The target was an AP2 domain-containing protein from Stenotrophomonas, or possibly one domain of it.

Target sequence: MRRKLGEWEVWSSVENDGGPTYRTAIWVKHEGRGIIRAHYLQGFRHNQAEEATRFIEQQLNDVTGVSVDGTLRIR

Starting nanobody binder, numbered sequentially along the chain: EVQLVESGGGLVRAGGSLRLSCAASLRGYDPRKILMGWFRQDPGKEREFVAAIRLYSGSTSYPDSVKGRFTISKDNARNAVYLQMNNLKPEDTAVYYCAVLIFPNPPSPAKVYWGQGTQVTVSS

Folding the sequences together gives this model.
């Protein structure tokens, strides 16, 4: 899932790092400023990829903007 | 400083219900950046995600294994969440942990805080 918020592109990821669980992140990118940053929800692990995807997409839908330093603004 | 206090665990027969409570001390944190949730763990296994709620918006998330049986809810005045567990099954037996995730502010990563855990035992 990928969104455009002003000058920022934001998207989500679901990643397995070798264990039985998945971590999720929200990524932000500002091409004009050369900023790319991942916001991992590191401690909230998920046991199934589909559930992790539904979870992080729900969180991404609540993002309303990105501050100049890459910080998420959330409703 | 985040402090979490869980309560409501116990022994119940299959088919029964329990309600878990988690009170959090969240002074100085923006509720828009707070995700509260429940995880459960059998000995020797990874913690399993059970439920999450956005503290400000009230949006909820569940895995398929508990959807329709468990309901997470919040009390904004107390920064507390509840897990209503219905139609309990022996496989729901676990230590249940309350968790708080605070969305990261770069360069700081996300910080997750855990409660002490409360035992839920479902007898057949």

All structures and binding outcomes described here were computed rather than measured.

The first mutant changed P to Y at position 104, in the binder's CDR3, and the predicted effect on binding was negative. Proline had rested against H39 on a target strand, whereas tyrosine found no lasting partner. The binder's N105 gained contact with target T71, but its R54 lost a hydrogen bond to the backbone of target R75. The starting design remained the current lead.

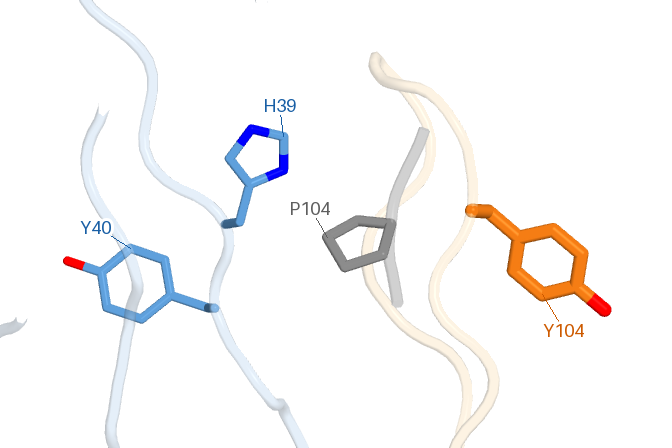
P to Y at position 104 with target H39 and Y40, showing the old side chain in gray, the new one in orange and target residues in blue. The close-ups each come from a single predicted structure, whose polar contacts are dashed; the discussion ignores those that don't recur across predictions.

Predicted affinity fell sharply after mutation of L to P at position 35, in CDR1. Leucine had lain against the target's F44 and F55, and the mutant could not be placed reliably on the target. Proline has little reach and no backbone NH, so it may have harmed both this hydrophobic contact and the local fold.

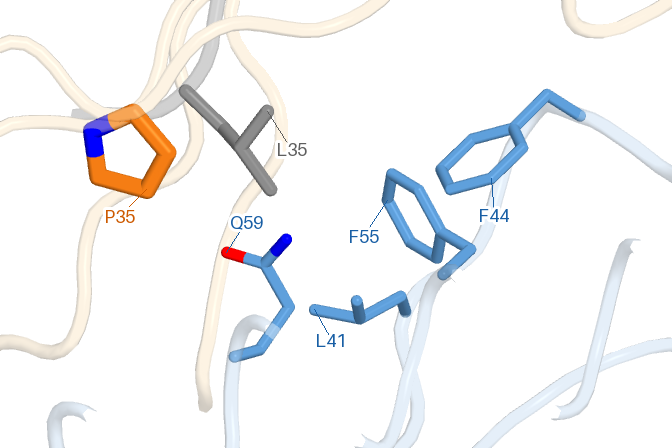
L to P at position 35, with target L41, F44, F55 and Q59.

With R to V at position 32, also in CDR1, the binder was predicted to hold the target less firmly. No dependable binding arrangement emerged. Arginine had only grazed target I74 and R75, so its contacts did little to explain the loss.

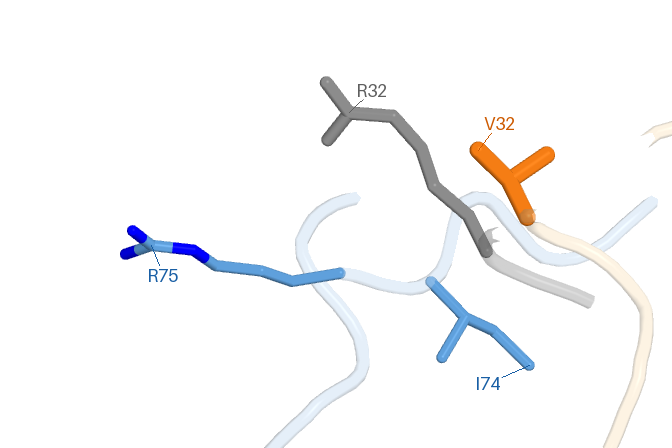
R to V at position 32, with target I74 and R75.

Mutation of T to N at position 60, in CDR2, left predicted affinity about as it was and was not kept. Both residues hydrogen bonded to target Q58 through their backbone, which probably made the side chain matter little. The bond from binder R54 to the target's R75 backbone was lost without evident cost.

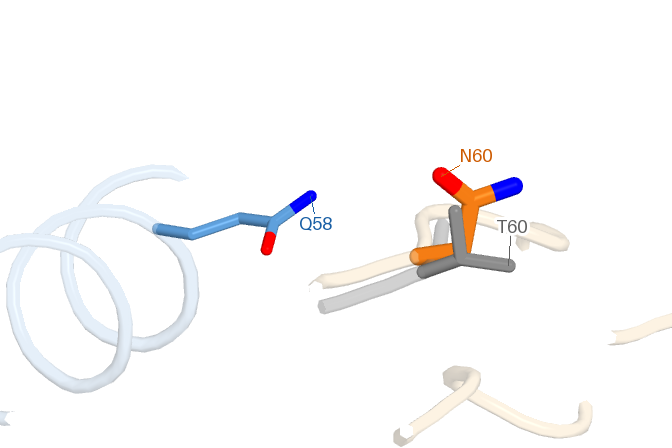
T to N at position 60, with target Q58.

The effect of P to I at position 104 was predicted to be negative. Where proline had touched target H39, isoleucine gave no trustworthy model of the complex. Since both an aromatic and an aliphatic replacement had fared worse, proline's compact ring or its restraint on the loop probably mattered here.

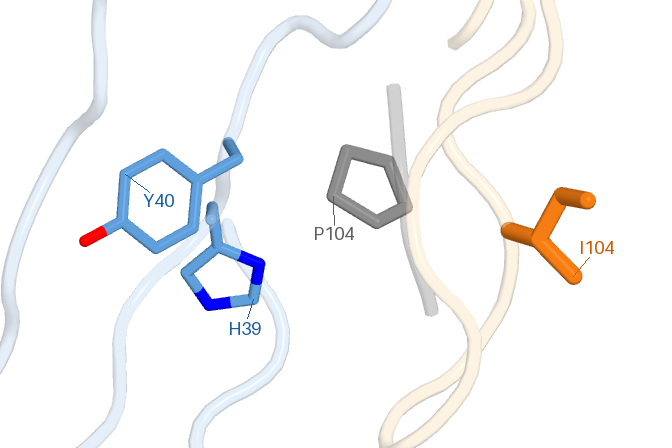
P to I at position 104, with target H39 and Y40.

After mutation of L to Y at position 35, computed affinity dropped far below that of the current lead. The mutant had no well-defined position on the target. The space that leucine occupied beside target F44 and F55 may have been too tight for a rigid ring with a polar tip.

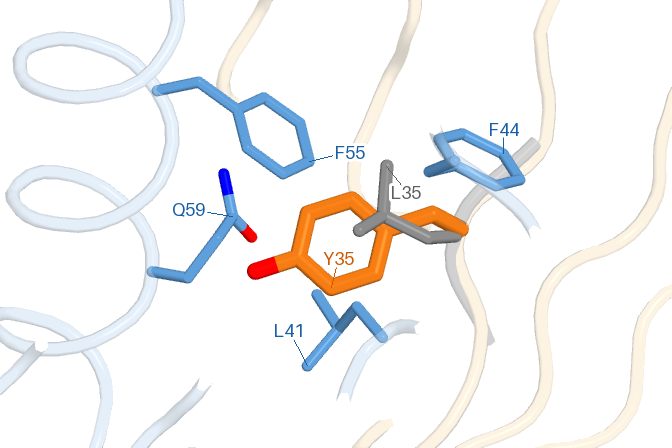
L to Y at position 35, laid onto the earlier design's pose, with target L41, F44, F55 and Q59.

With V to T at position 112, in CDR3, the modelled binder held the target more firmly. Threonine kept valine's contacts with target G43 and F44 and added a hydrogen bond to the backbone of Q42, while binder W114 came against G43. Threonine is nearly the shape of valine but carries a hydroxyl, so it apparently satisfied a backbone polar group without needing more room. This mutant became the current lead.

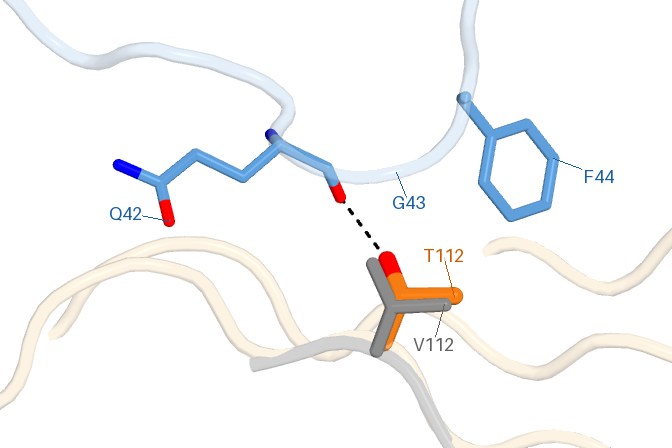
V to T at position 112, with target Q42, G43 and F44.

Mutation of T to Y at position 112 weakened predicted affinity. Tyrosine touched more of the target than threonine had, spanning L41 to F44 and hydrogen bonding to the backbones of Q42 and G43, but binder W114 lost its contact with G43. The extra bulk may have cost more than the added contacts were worth. Threonine stayed.

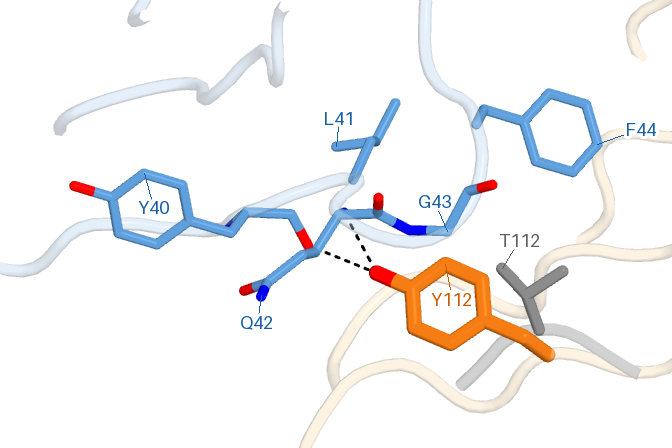
T to Y at position 112, with target Y40, L41, Q42, G43 and F44.

The predicted effect of R to I at position 54, in CDR2, was strongly negative. Arginine had formed a salt bridge with D62 on a target helix and a hydrogen bond to the backbone of target R75. Isoleucine could supply neither, and no convincing complex was found. The second bond had been lost harmlessly before, which pointed to the salt bridge as the more important.

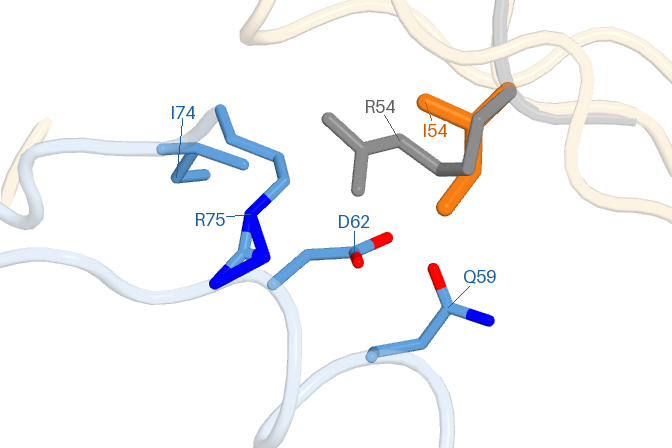
R to I at position 54, laid onto the earlier design's pose, with target Q59, D62, I74 and R75.

Predicted affinity was roughly maintained after G to S at position 37, at the end of CDR1. Glycine had scarcely reached target F44, whereas serine pressed against it. Binder F49, S61 and F103 gained contacts with target F44, Q58 and Q59, respectively, but binder E48 left target N47 and binder R54 lost its bond to R75. Gains and losses seemed to cancel, and glycine was retained.

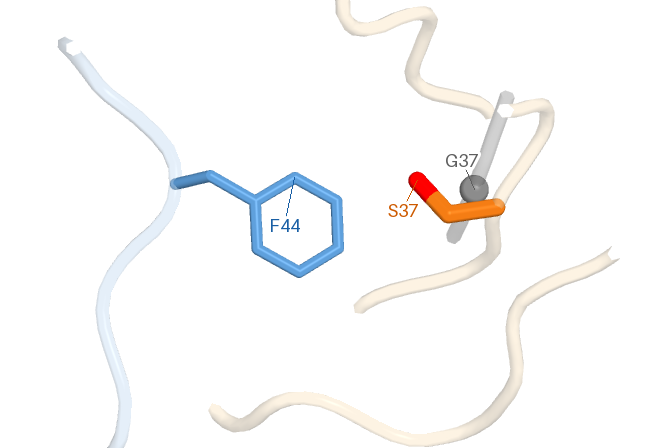
G to S at position 37, with target F44.

With L to I at position 35, the binder was expected to grip the target more firmly. Isoleucine kept the contact with target F44 but exchanged F55 for Q59, one helical turn along. The two side chains are equal in size and similarly hydrophobic, so the gain probably came from shape, with branching nearer the backbone fitting this site better. The current lead now carried I35 and T112.

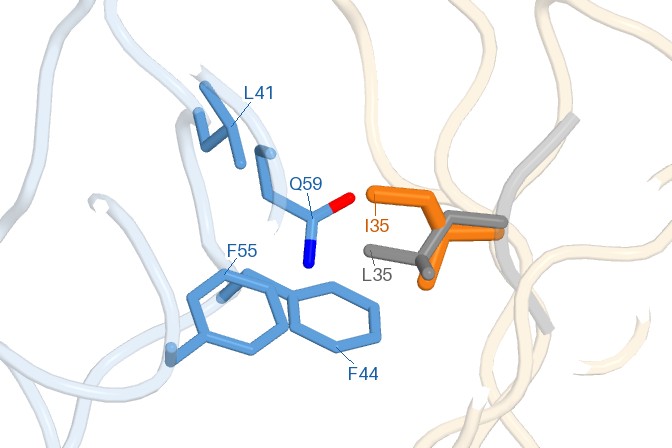
L to I at position 35, with target L41, F44, F55 and Q59.

Reverting T to V at position 112 lowered predicted affinity. Threonine had hydrogen bonded to the backbone of target Q42 and touched G43, whereas valine lay against target W27, in a different binding arrangement. This suggested that the hydroxyl helped to fix the binder at its site, and T112 was kept.

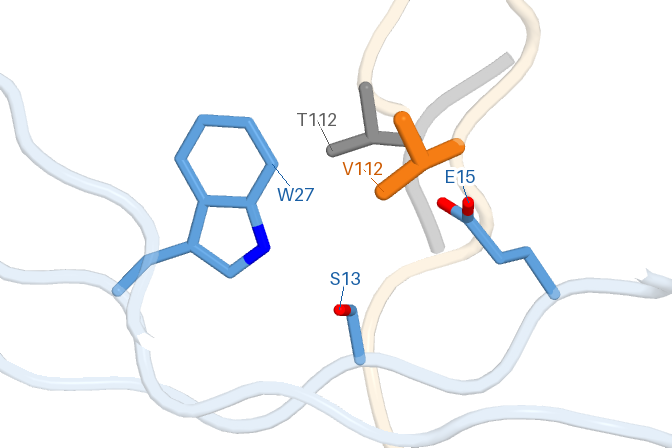
T to V at position 112, with the old binder laid onto the new pose and target S13, E15 and W27 drawn.

The effect of P to E at position 106, in CDR3, was predicted to be strongly positive. Proline had sat against target T71, while glutamate merely brushed H39 and T71. The new contacts arose farther along the binder's loop: the S108 backbone hydrogen bonded to target H39, P109 met Y40 and A110 met L41. Removing proline's constraint probably let the loop settle along this target strand, with little direct help from the new charge. The mutation joined I35 and T112 in the current lead.

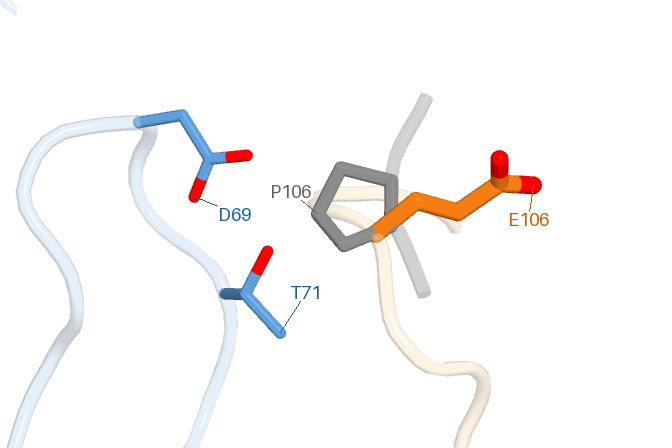
P to E at position 106, with target D69 and T71.

Relative to this new lead, computed affinity decreased greatly after I to F at position 35. Phenylalanine added target L41 and F55 to isoleucine's partners, F44 and Q59, and binder P63 and P107 gained contacts too. However, binder K33 lost its hydrogen bond to the backbone of target L72, binder R54 lost one to Q59, and binder F49 left F44. As with tyrosine, the ring seemed too bulky, here apparently displacing its neighbours.

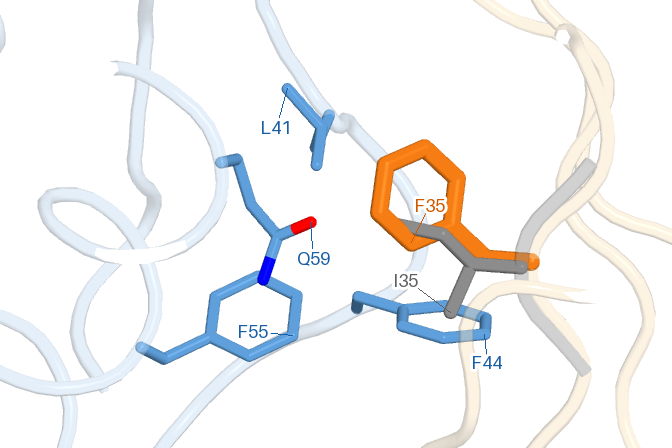
I to F at position 35, with target L41, F44, F55 and Q59.

With N to G at position 105, in CDR3, the modelled binder held the target far less firmly. Neither residue did more than graze target T71, so direct contact did not explain the result. Binder A99, T112 and W114 gained contacts around target G43 and F44, while F49 and A52 left F44 and K33 lost its bond to L72. Glycine may have made the loop too flexible.

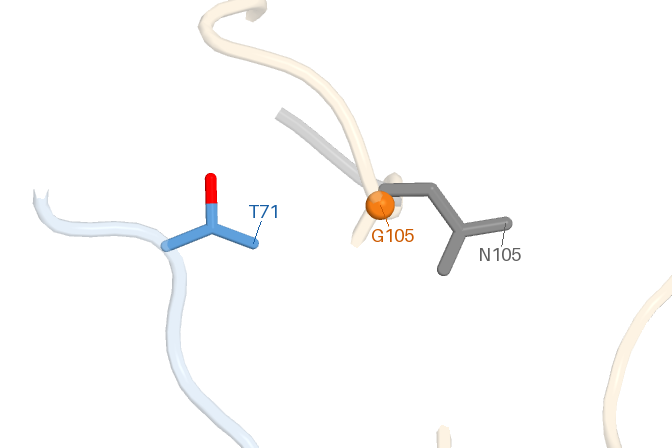
N to G at position 105, with target T71.

Reverting I to L at position 35 reduced predicted affinity. Leucine again touched target F55 in place of Q59. Binder F49 shifted from F44 to F55, A52 left F44 and R54 lost its hydrogen bond to Q59, losses that new contacts from binder P63 and A99 apparently did not repay. Isoleucine, now preferred in two backgrounds, stayed.

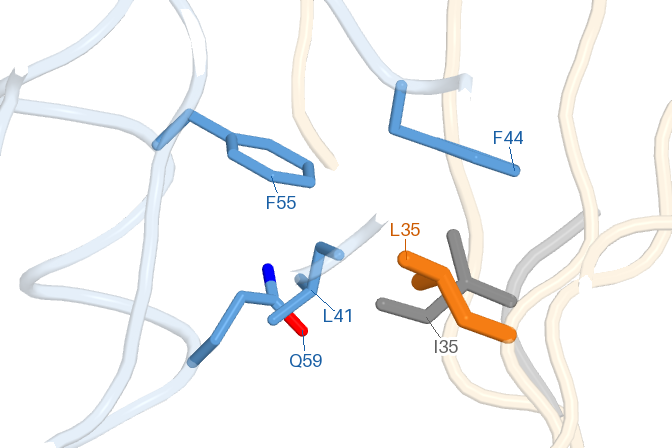
I to L at position 35, with target L41, F44, F55 and Q59.

The predicted effect of S to R at position 61, in CDR2, was about neutral. Serine had lain at the fringe of target E51, F55 and Q58. Arginine formed a salt bridge with E51 and lay along the target's R54, F55 and Q58, but this put its positive charge close to that of target R54. Repulsion plausibly offset attraction, and the mutation was not adopted.

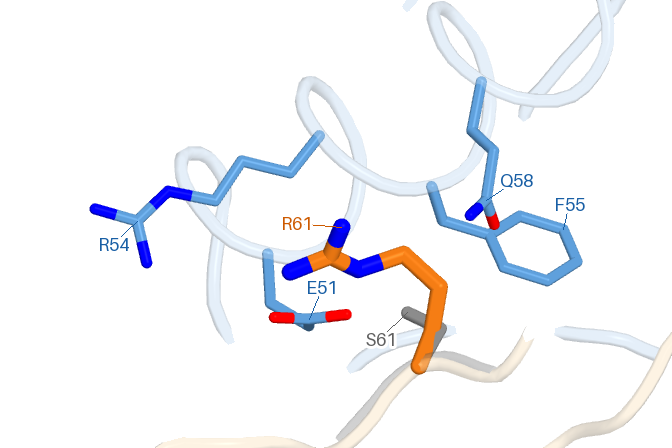
S to R at position 61, with target E51, R54, F55 and Q58.

Predicted affinity decreased after S to G at position 61. Serine's light contacts with target E51, F55 and Q58 disappeared, and the backbone of neighbouring binder T60 lost its hydrogen bond to Q58, although binder P107 gained contact with target R37. Glycine may have loosened the segment that presented this bond.

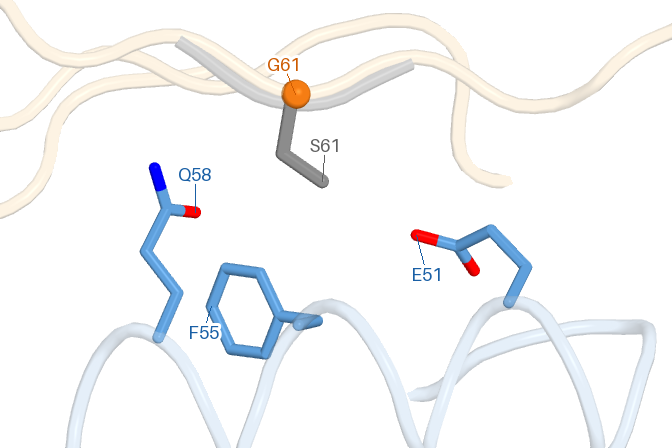
S to G at position 61, with target E51, F55 and Q58.

The best design overall carried L to I at position 35, P to E at position 106 and V to T at position 112. It was predicted to bind far better than the starting design, with a confidently modelled interface.

Final sequence: EVQLVESGGGLVRAGGSLRLSCAASLRGYDPRKIIMGWFRQDPGKEREFVAAIRLYSGSTSYPDSVKGRFTISKDNARNAVYLQMNNLKPEDTAVYYCAVLIFPNEPSPAKTYWGQGTQVTVSS

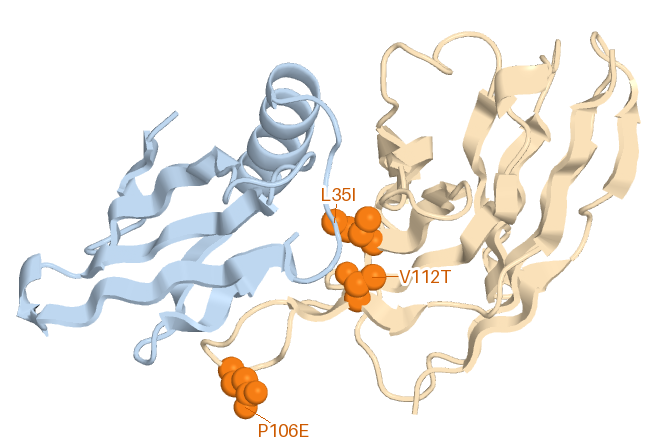
The final complex, with the target in pale blue, the binder in pale orange and side chains that differ from the start as orange spheres.

Taken together, the predictions favored a binder that surrounded the target's hydrophobic L41 and F44, here using I35, F39, F49, A52, L101 and F103. Position 35 called for a medium aliphatic side chain, with isoleucine ahead of leucine and both well ahead of proline or an aromatic ring. Binder position 54 favored arginine, which paired with target D62 and hydrogen bonded to Q59 and R75.

The predictions also favored a CDR3 that lay along the target strand from H39 to Q42, bonding through the backbone of binder residues 108, 110 and 112. That arrangement went with glutamate in place of proline at 106, proline retained at 104 and the small, hydroxyl-bearing threonine at 112. The changes to avoid were glycine at 61 or 105, valine at 32, loss of the arginine at 54, and aromatic bulk at 35, 104 or 112, even where it touched more of the target.